# Side-chain edits in a nanobody against a four helix bundle protein

The target, a four helix bundle protein: MERNSLNSLGVYRKSLALRDMSEAVAAYFAQNREILSLRKIDSFRDDISKSLLADADLITKEVEQAALSNCHSSRMRSLSYVNIMTRNILAYCNGLERDGVKEKEYLNLLRREIRIFRVSFKKWRKSLINKND

The starting nanobody (both chains are numbered sequentially): EVQLVESGGGLVKPGGSLRLSCAASGFTISSYNMAWFRQAPGKEREFVSAILWSGGILYARSVKGRFTISRDNAKNSLYLQMNSLRAEDTAVYYCAAAGPDDSGFMYSSPQYWGQGTLVTVSS

The two are predicted to dock like this:
Amino acid sequence: MERNSLNSLGVYRKSLALRDMSEAVAAYFAQNREILSLRKIDSFRDDISKSLLADADLITKEVEQAALSNCHSSRMRSLSYVNIMTRNILAYCNGLERDGVKEKEYLNLLRREIRIFRVSFKKWRKSLINKND
Amino acid sequence: EVQLVESGGGLVKPGGSLRLSCAASGFTISSYNMAWFRQAPGKEREFVSAILWSGGILYARSVKGRFTISRDNAKNSLYLQMNSLRAEDTAVYYCAAAGPDDSGFMYSSPQYWGQGTLVTVSS
Repeated sequence: MERNSLNSLGVYRKSLALRDMSEAVAAYFAQNREILSLRKIDSFRDDISKSLLADADLITKEVEQAALSNCHSSRMRSLSYVNIMTRNILAYCNGLERDGVKEKEYLNLLRREIRIFRVSFKKWRKSLINKND
Repeated sequence: EVQLVESGGGLVKPGGSLRLSCAASGFTISSYNMAWFRQAPGKEREFVSAILWSGGILYARSVKGRFTISRDNAKNSLYLQMNSLRAEDTAVYYCAAAGPDDSGFMYSSPQYWGQGTLVTVSS
């Protein structure tokens, strides 16, 4: 597909929504600077937040790559990375919750975006794998 | 051309209420991530609240339960209702915007900023 059609692709738009929610949640939990807090007390949450942001950004890039690629093997590789990164983001939500974050409703907003994206991605992936079969 | 114009700042007593407005032009507010930030004298600019184009709403811990973010798509405007105001809420409040294609909204910097409106909470 052409680049100027990408913004009308439903799965791509949902990947942007997931990225933006991931960024908001990552920023929220990484900003644990209370006046008296030491930085390394929150190092686990900082590491999770960086990984969350990186994986959410990579999802948008791999969806774009899969949509624009003319190479079947490259397209299939990108689809596999999206699966891996989506699972990682859910694991990060579970990790933050186990670490005792107070605002669980923000994790649930992110989980909702993950669910919405996964539904759209599974349909789209199936359409790409099964065409010409 | 994107413009964000804040209004509604002023002097208010502790415990009082104030409503900030941000009129947006040059884009459709419902298609953008919108936020309020504030900067007190001598302090770093800090996040207050956001409403994402997908509908998610977030608040800083210090304002949750006291402040309410909202938008009016017909007037293309963002609002911040501030209740139970405290001296520590004194700051210049900024409206900020980023499109869905613009990454780094919360970390690096929103793409668009208003000029700011001063809120002073003092007896």

All structures and binding effects here are computed rather than measured, and they may be mistaken.

## 1. P100->D

What happens when P100 in the binder's CDR3 becomes aspartate?

Predicted binding is sharply reduced. The proline makes a backbone hydrogen bond to target R19, while the variant cannot be placed reliably on the target. Proline restricts the backbone, so replacing it may loosen the loop. The starting sequence remains the working design.

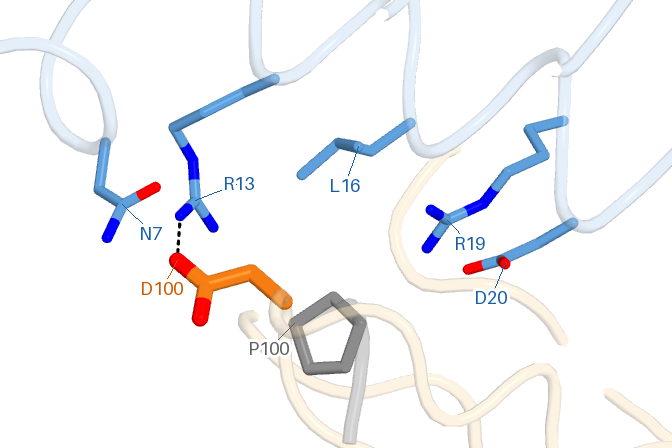
P100->D, with the old side chain in gray, the new one in orange, and target N7, R13, L16, R19 and D20 in blue. Throughout, dashed lines are the polar contacts of just the one model drawn; some don't hold up in repeat predictions, and the text doesn't count them.

## 2. G99->A

Does adding a methyl group at G99 in CDR3 make a difference?

The edit is predicted to stabilize the complex, and it joins the working design. Neither residue has a lasting contact with the target, but nearby contacts shift. Binder M106 gains a backbone hydrogen bond to target E23, while binder S103 and Y107 stop resting against target R19 and L53, respectively. Alanine is less flexible than glycine and may act by shaping the loop.

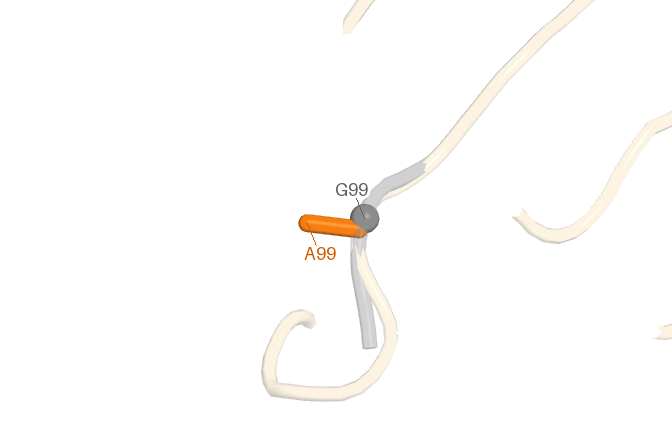
G99->A, with no target residue near enough to be drawn.

## 3. A98->S + F105->R + Y107->L

How do these three CDR3 edits fare together?

They are expected to enhance affinity, and all are carried forward. Position 98 has no stable target contact before or after. F105 makes a backbone hydrogen bond to target E23, whereas R105 lies against E23 and forms a salt bridge with target D57. Y107 touches target A27, whereas L107 sits against target E23 and A24 and makes a backbone hydrogen bond to E23. Arginine plausibly suits this acidic patch, though this step cannot divide the credit.

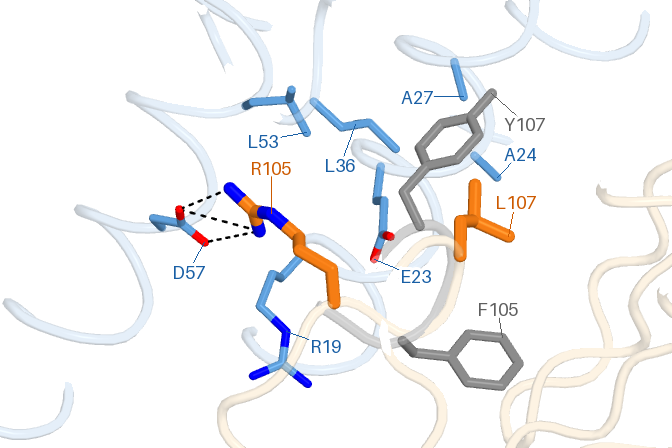
F105->R + Y107->L near target E23, A24, A27 and D57, with the old binder laid onto the new pose.

## 4. L52->R + S54->K + D101->L

What comes of two positive charges in CDR2 and a leucine in CDR3?

The combination is predicted to destabilize the complex severely and is dropped. In the working design, L52 lies against target M21, S54 hydrogen-bonds to target E113, and D101 hydrogen-bonds to target N7. The variant has no dependable binding geometry. A charge at a nonpolar contact, or a leucine where a hydrogen bond was, could each be costly, but their effects cannot be separated.

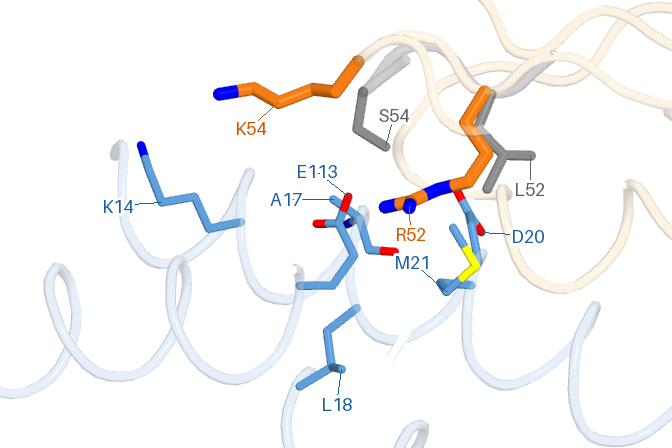
L52->R + S54->K laid onto the earlier pose, near target A17, D20, M21 and E113.

## 5. S54->N

Can asparagine stand in for S54 in CDR2?

No, this edit is expected to reduce affinity greatly, so serine stays. Both side chains hydrogen-bond to target E113, and binder L107 even gains a contact with target A27. The contacts do not explain the loss.

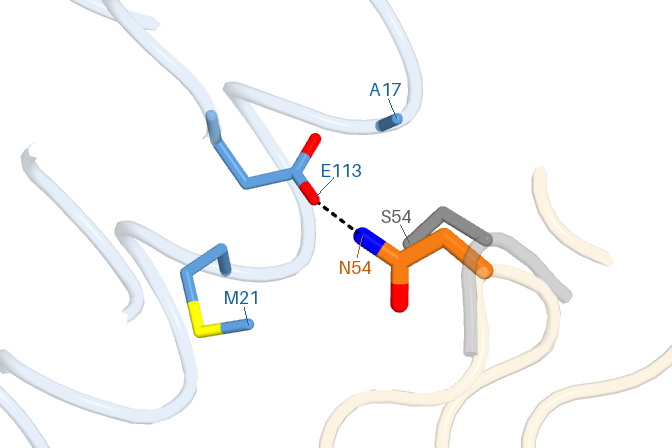
S54->N beside target A17, M21 and E113.

## 6. N33->H + D101->Q + R105->K

What do three polar substitutions across CDR1 and CDR3 do?

Predicted binding falls steeply, and the working design is kept. Before the edits, N33 hydrogen-bonds to target D20, D101 hydrogen-bonds to target N7, and R105 touches target E23 while pairing with target D57. Afterward no trustworthy arrangement of the complex emerges. Polar contacts depend on reach and direction, which all three edits alter, but none can be singled out.

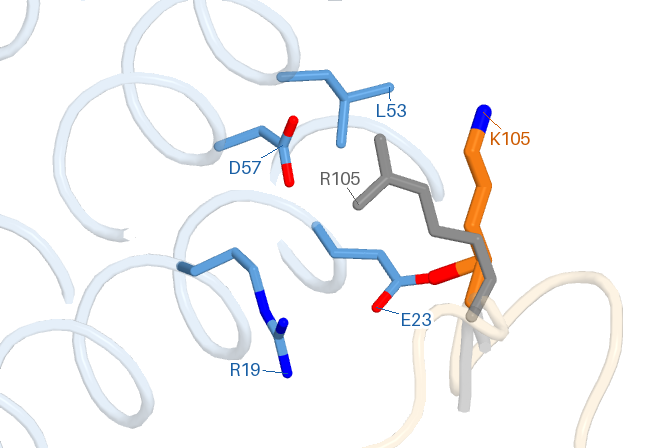
R105->K with target R19, E23, L53 and D57.

## 7. D101->R

What if the negative charge at CDR3 position 101 becomes positive?

The reversal is predicted to diminish binding greatly and is not adopted. D101 hydrogen-bonds to target N7, while the arginine variant has no well-defined place on the target. Target R13 and R19 lie in this region, so repulsion is a reasonable inference, and arginine's bulk may add to it.

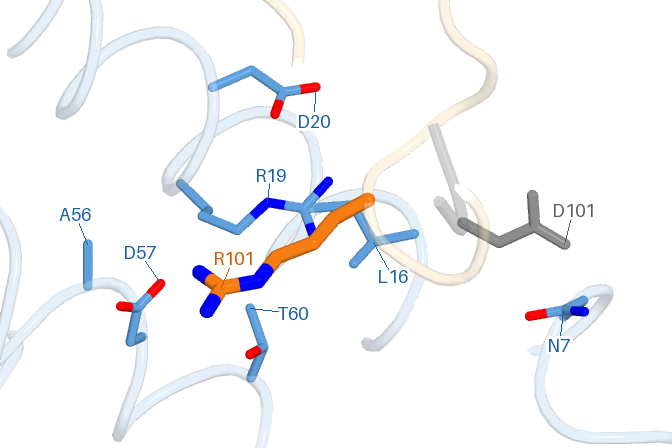
D101->R laid onto the earlier pose, with target residues including N7, L16, R19 and D20.

## 8. D101->E

What if the same side chain keeps its charge and grows by one carbon?

Predicted binding is greatly improved, and E101 enters the working design. Where aspartate hydrogen-bonds to target N7, glutamate rests against N7 and forms a salt bridge with target R13. The extra length probably brings the carboxylate within reach of that arginine.

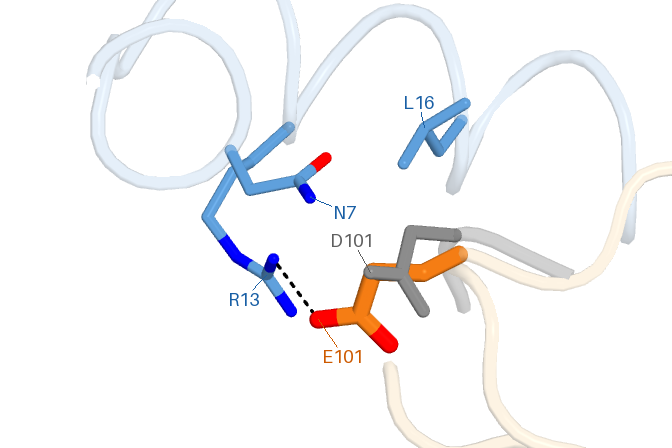
D101->E with target N7, R13 and L16.

## 9. L52->R + Y59->F + M106->L

How does the design respond to two edits in CDR2 and one in CDR3?

A large loss of affinity is expected, so none is kept. In the working design, L52 meets target M21, Y59 makes a backbone hydrogen bond to target Y106, and binder M106 touches target D20 and makes a backbone hydrogen bond to target E23. The variant's placement is too uncertain to assign contacts. L52->R also appears in step 4, which makes it a suspect, but both times it comes with other edits.

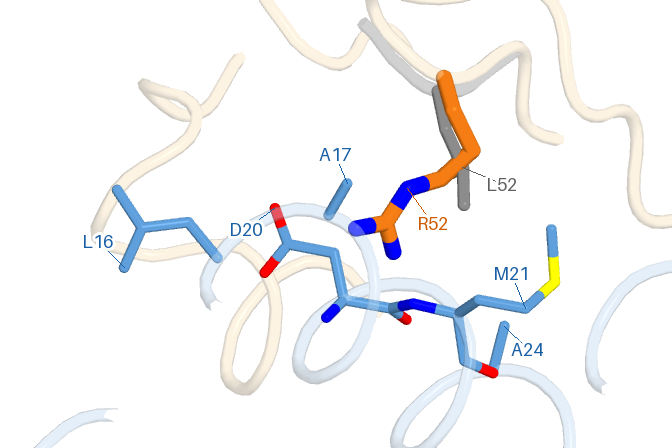
L52->R laid onto the earlier pose, near target A17, D20, M21 and A24.

## 10. P100->Y

How does an aromatic side chain fare at CDR3 position 100?

Tyrosine is predicted to destabilize the complex strongly, and proline stays. Y100 keeps proline's contact with target L16 and its backbone hydrogen bond to target R19, and adds a hydrogen bond to target R13. However, binder E101 loses its salt bridge to R13, and binder M106 comes away from target D20. The new bond may come at the cost of a more valuable one, or the loop may need proline's rigidity.

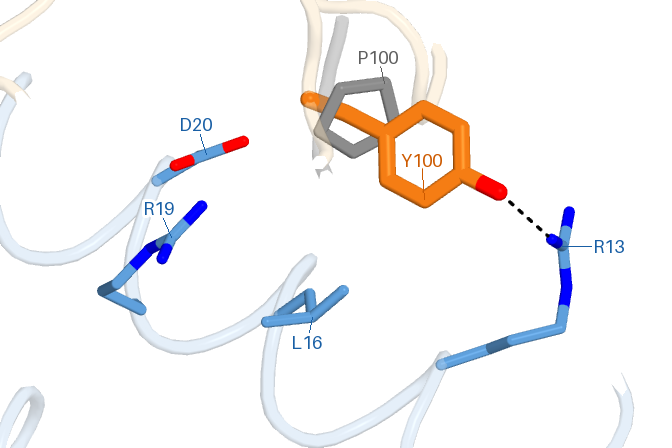
P100->Y with target R13, L16, R19 and D20.

## 11. R105->L

What is the effect of a nonpolar leucine at CDR3 position 105?

Predicted binding is reduced, so arginine is retained. Leucine still lies against target E23 but cannot form the salt bridge to target D57, and binder M106 loses its contact with target D20. Packing alone seems to serve this acidic patch less well than packing with a positive charge.

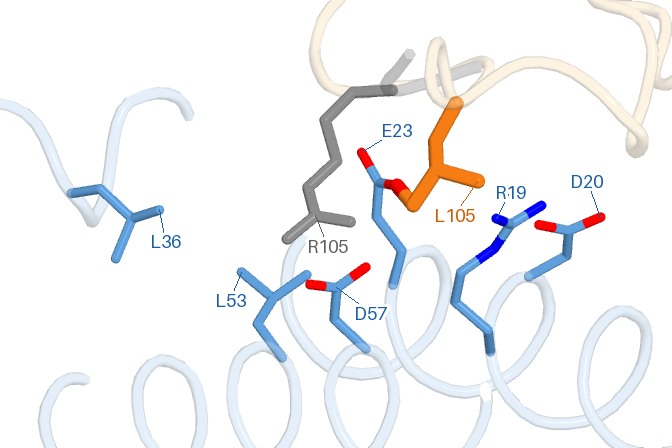
R105->L near target R19, D20, E23 and D57.

## 12. E101->K

What follows when lysine replaces the glutamate in CDR3?

The edit is expected to reduce affinity by a wide margin, and E101 stays. Lysine still touches target N7, but the salt bridge to target R13 is gone. Binder R61 also loses a hydrogen bond to the backbone of target Y28, and binder M106 no longer meets target D20. Together with step 7, this suggests that a positive charge is unwelcome near R13.

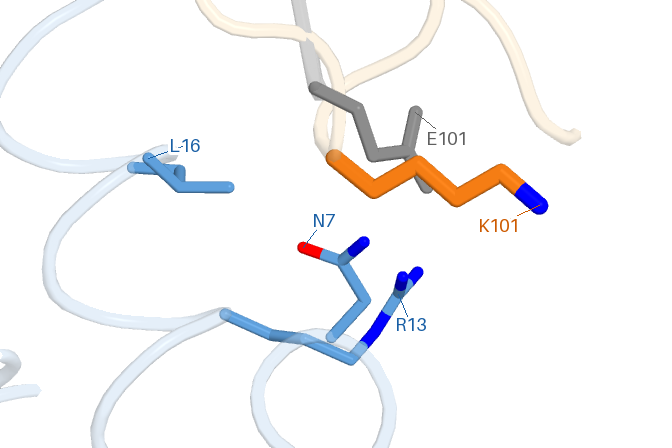
E101->K with target N7, R13 and L16.

## 13. M106->F

Can phenylalanine take the place of M106 in CDR3?

Predicted binding is essentially unchanged, and the working design keeps methionine. F106 preserves the backbone hydrogen bond to target E23 but gives up the contact with target D20, while binder S108 gains a backbone hydrogen bond to E23. The gain may offset the loss, or the backbone may matter more than the side chain here.

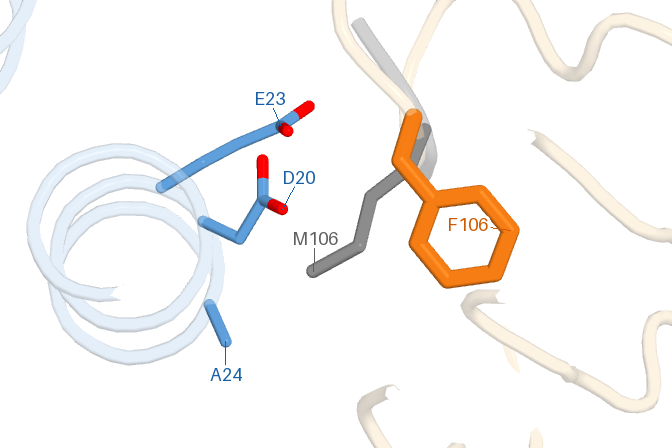
M106->F with target D20, E23 and A24.

## 14. P100->D

Does aspartate at position 100 behave differently now that the surrounding CDR3 has changed?

It is again predicted to diminish binding severely and is set aside. P100 now rests on target L16 as well as making its backbone hydrogen bond to target R19, and the variant finds no reliable fit. Since tyrosine also fares poorly, proline's compact, rigid ring probably matters.

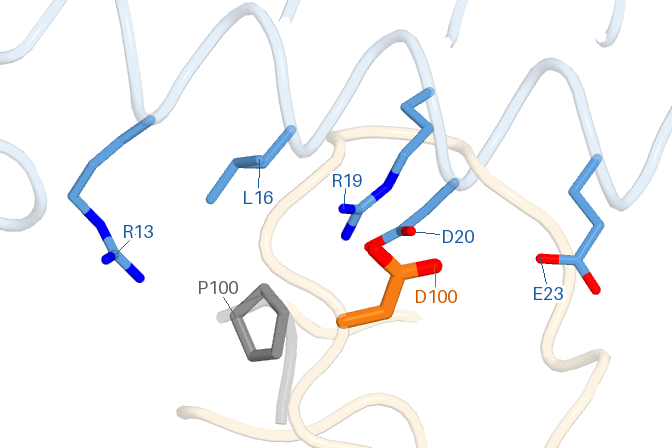
P100->D laid onto the earlier pose, near target R13, L16, R19, D20 and E23.

## 15. R105->F

What happens if CDR3 position 105 returns to its starting phenylalanine?

The reversion is predicted to destabilize the complex, so R105 remains. F105 makes backbone hydrogen bonds to target D20 and E23, and binder L107 gains a contact with target A27. But the salt bridge to target D57 and the packing against E23 disappear, binder R61 loses its contacts with target Y28, and binder M106 leaves D20. This supports the idea that arginine contributes to the gain in step 3.

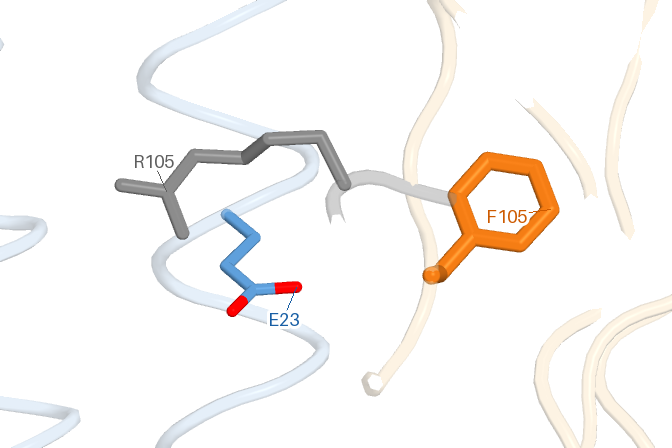
R105->F beside target E23, with the old binder laid onto the new pose.

## 16. L58->N

What does a polar residue of similar size do in place of L58 in CDR2?

Predicted binding is greatly reduced, and leucine is kept. L58 nestles against target A24 and Y106, whereas the asparagine variant yields no convincing complex. An amide is probably a poor match for the methyl group and aromatic ring there.

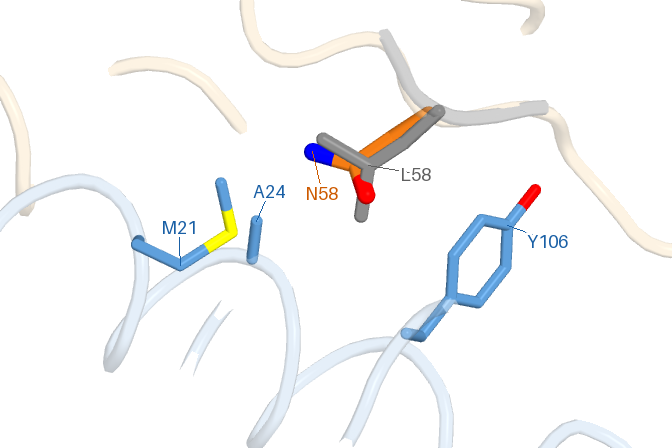
L58->N laid onto the earlier pose, with target M21, A24 and Y106.

## 17. S103->T

Does an extra methyl group on S103 in CDR3 matter?

Expected affinity stays about the same, and serine is retained. S103 only grazes target R19, and threonine makes no persistent target contact, so there seems to be little to gain or lose.

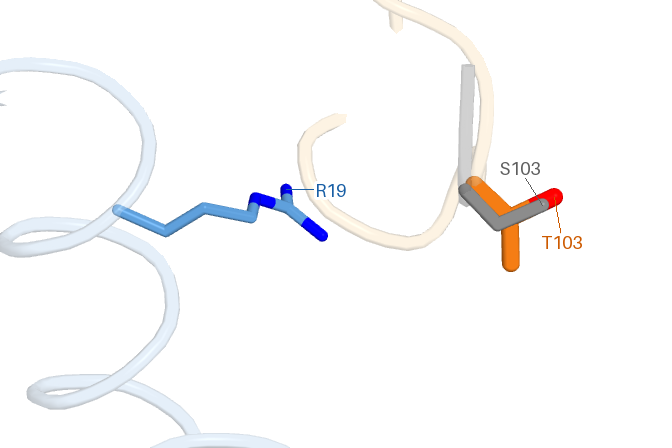
S103->T beside target R19.

## What does this target want from a binder?

The best design overall is the working design from step 8, carrying A98->S + G99->A + D101->E + F105->R + Y107->L. Together these edits are predicted to boost binding greatly over the start, and the interface is modelled with confidence.

Its sequence: EVQLVESGGGLVKPGGSLRLSCAASGFTISSYNMAWFRQAPGKEREFVSAILWSGGILYARSVKGRFTISRDNAKNSLYLQMNSLRAEDTAVYYCAASAPEDSGRMLSSPQYWGQGTLVTVSS

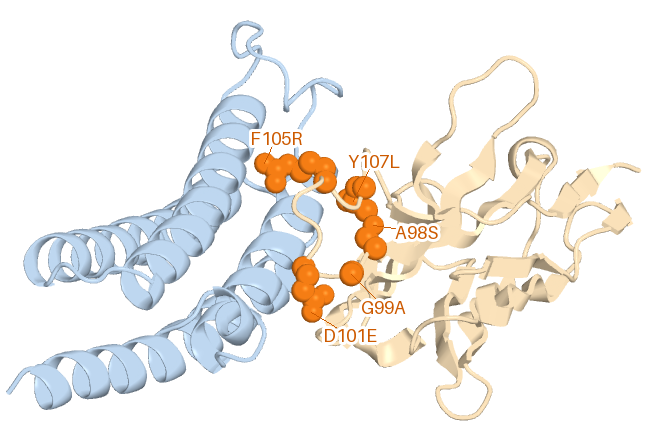
The final complex, with the target in pale blue, the binder in pale orange, and side chains that differ from the start as orange spheres.

The predictions favor a CDR3 whose charges complement the target's helices: glutamate at 101 to reach target R13, and arginine at 105 to pair with target D57. They also favor alanine at 99 and proline at 100, probably for the shape these give the loop. Binder M106 and L107 make backbone hydrogen bonds to target E23. Phenylalanine is tolerated at binder position 106, as is threonine at 103.

CDR2 supplies much of the nonpolar contact, with L52 on target M21, W53 on target R13, L16 and A17, and L58 on target A24 and Y106. Around these, binder N33 and W53 hydrogen-bond to target D20, binder S54 to target E113, and binder Y59 to target Y106 through a backbone bond. Framework R61 and K64 form salt bridges with target E103 and E105. Of these binder positions, only 54 and 58 are edited alone, and there the predictions prefer the small serine and the nonpolar leucine.

The predictions argue against a positive charge at binder position 101, aspartate or tyrosine at 100, asparagine at 54 or 58 and, less strongly, a nonpolar residue at 105. Arginine at 52 also looks risky, although that evidence comes only from combined edits.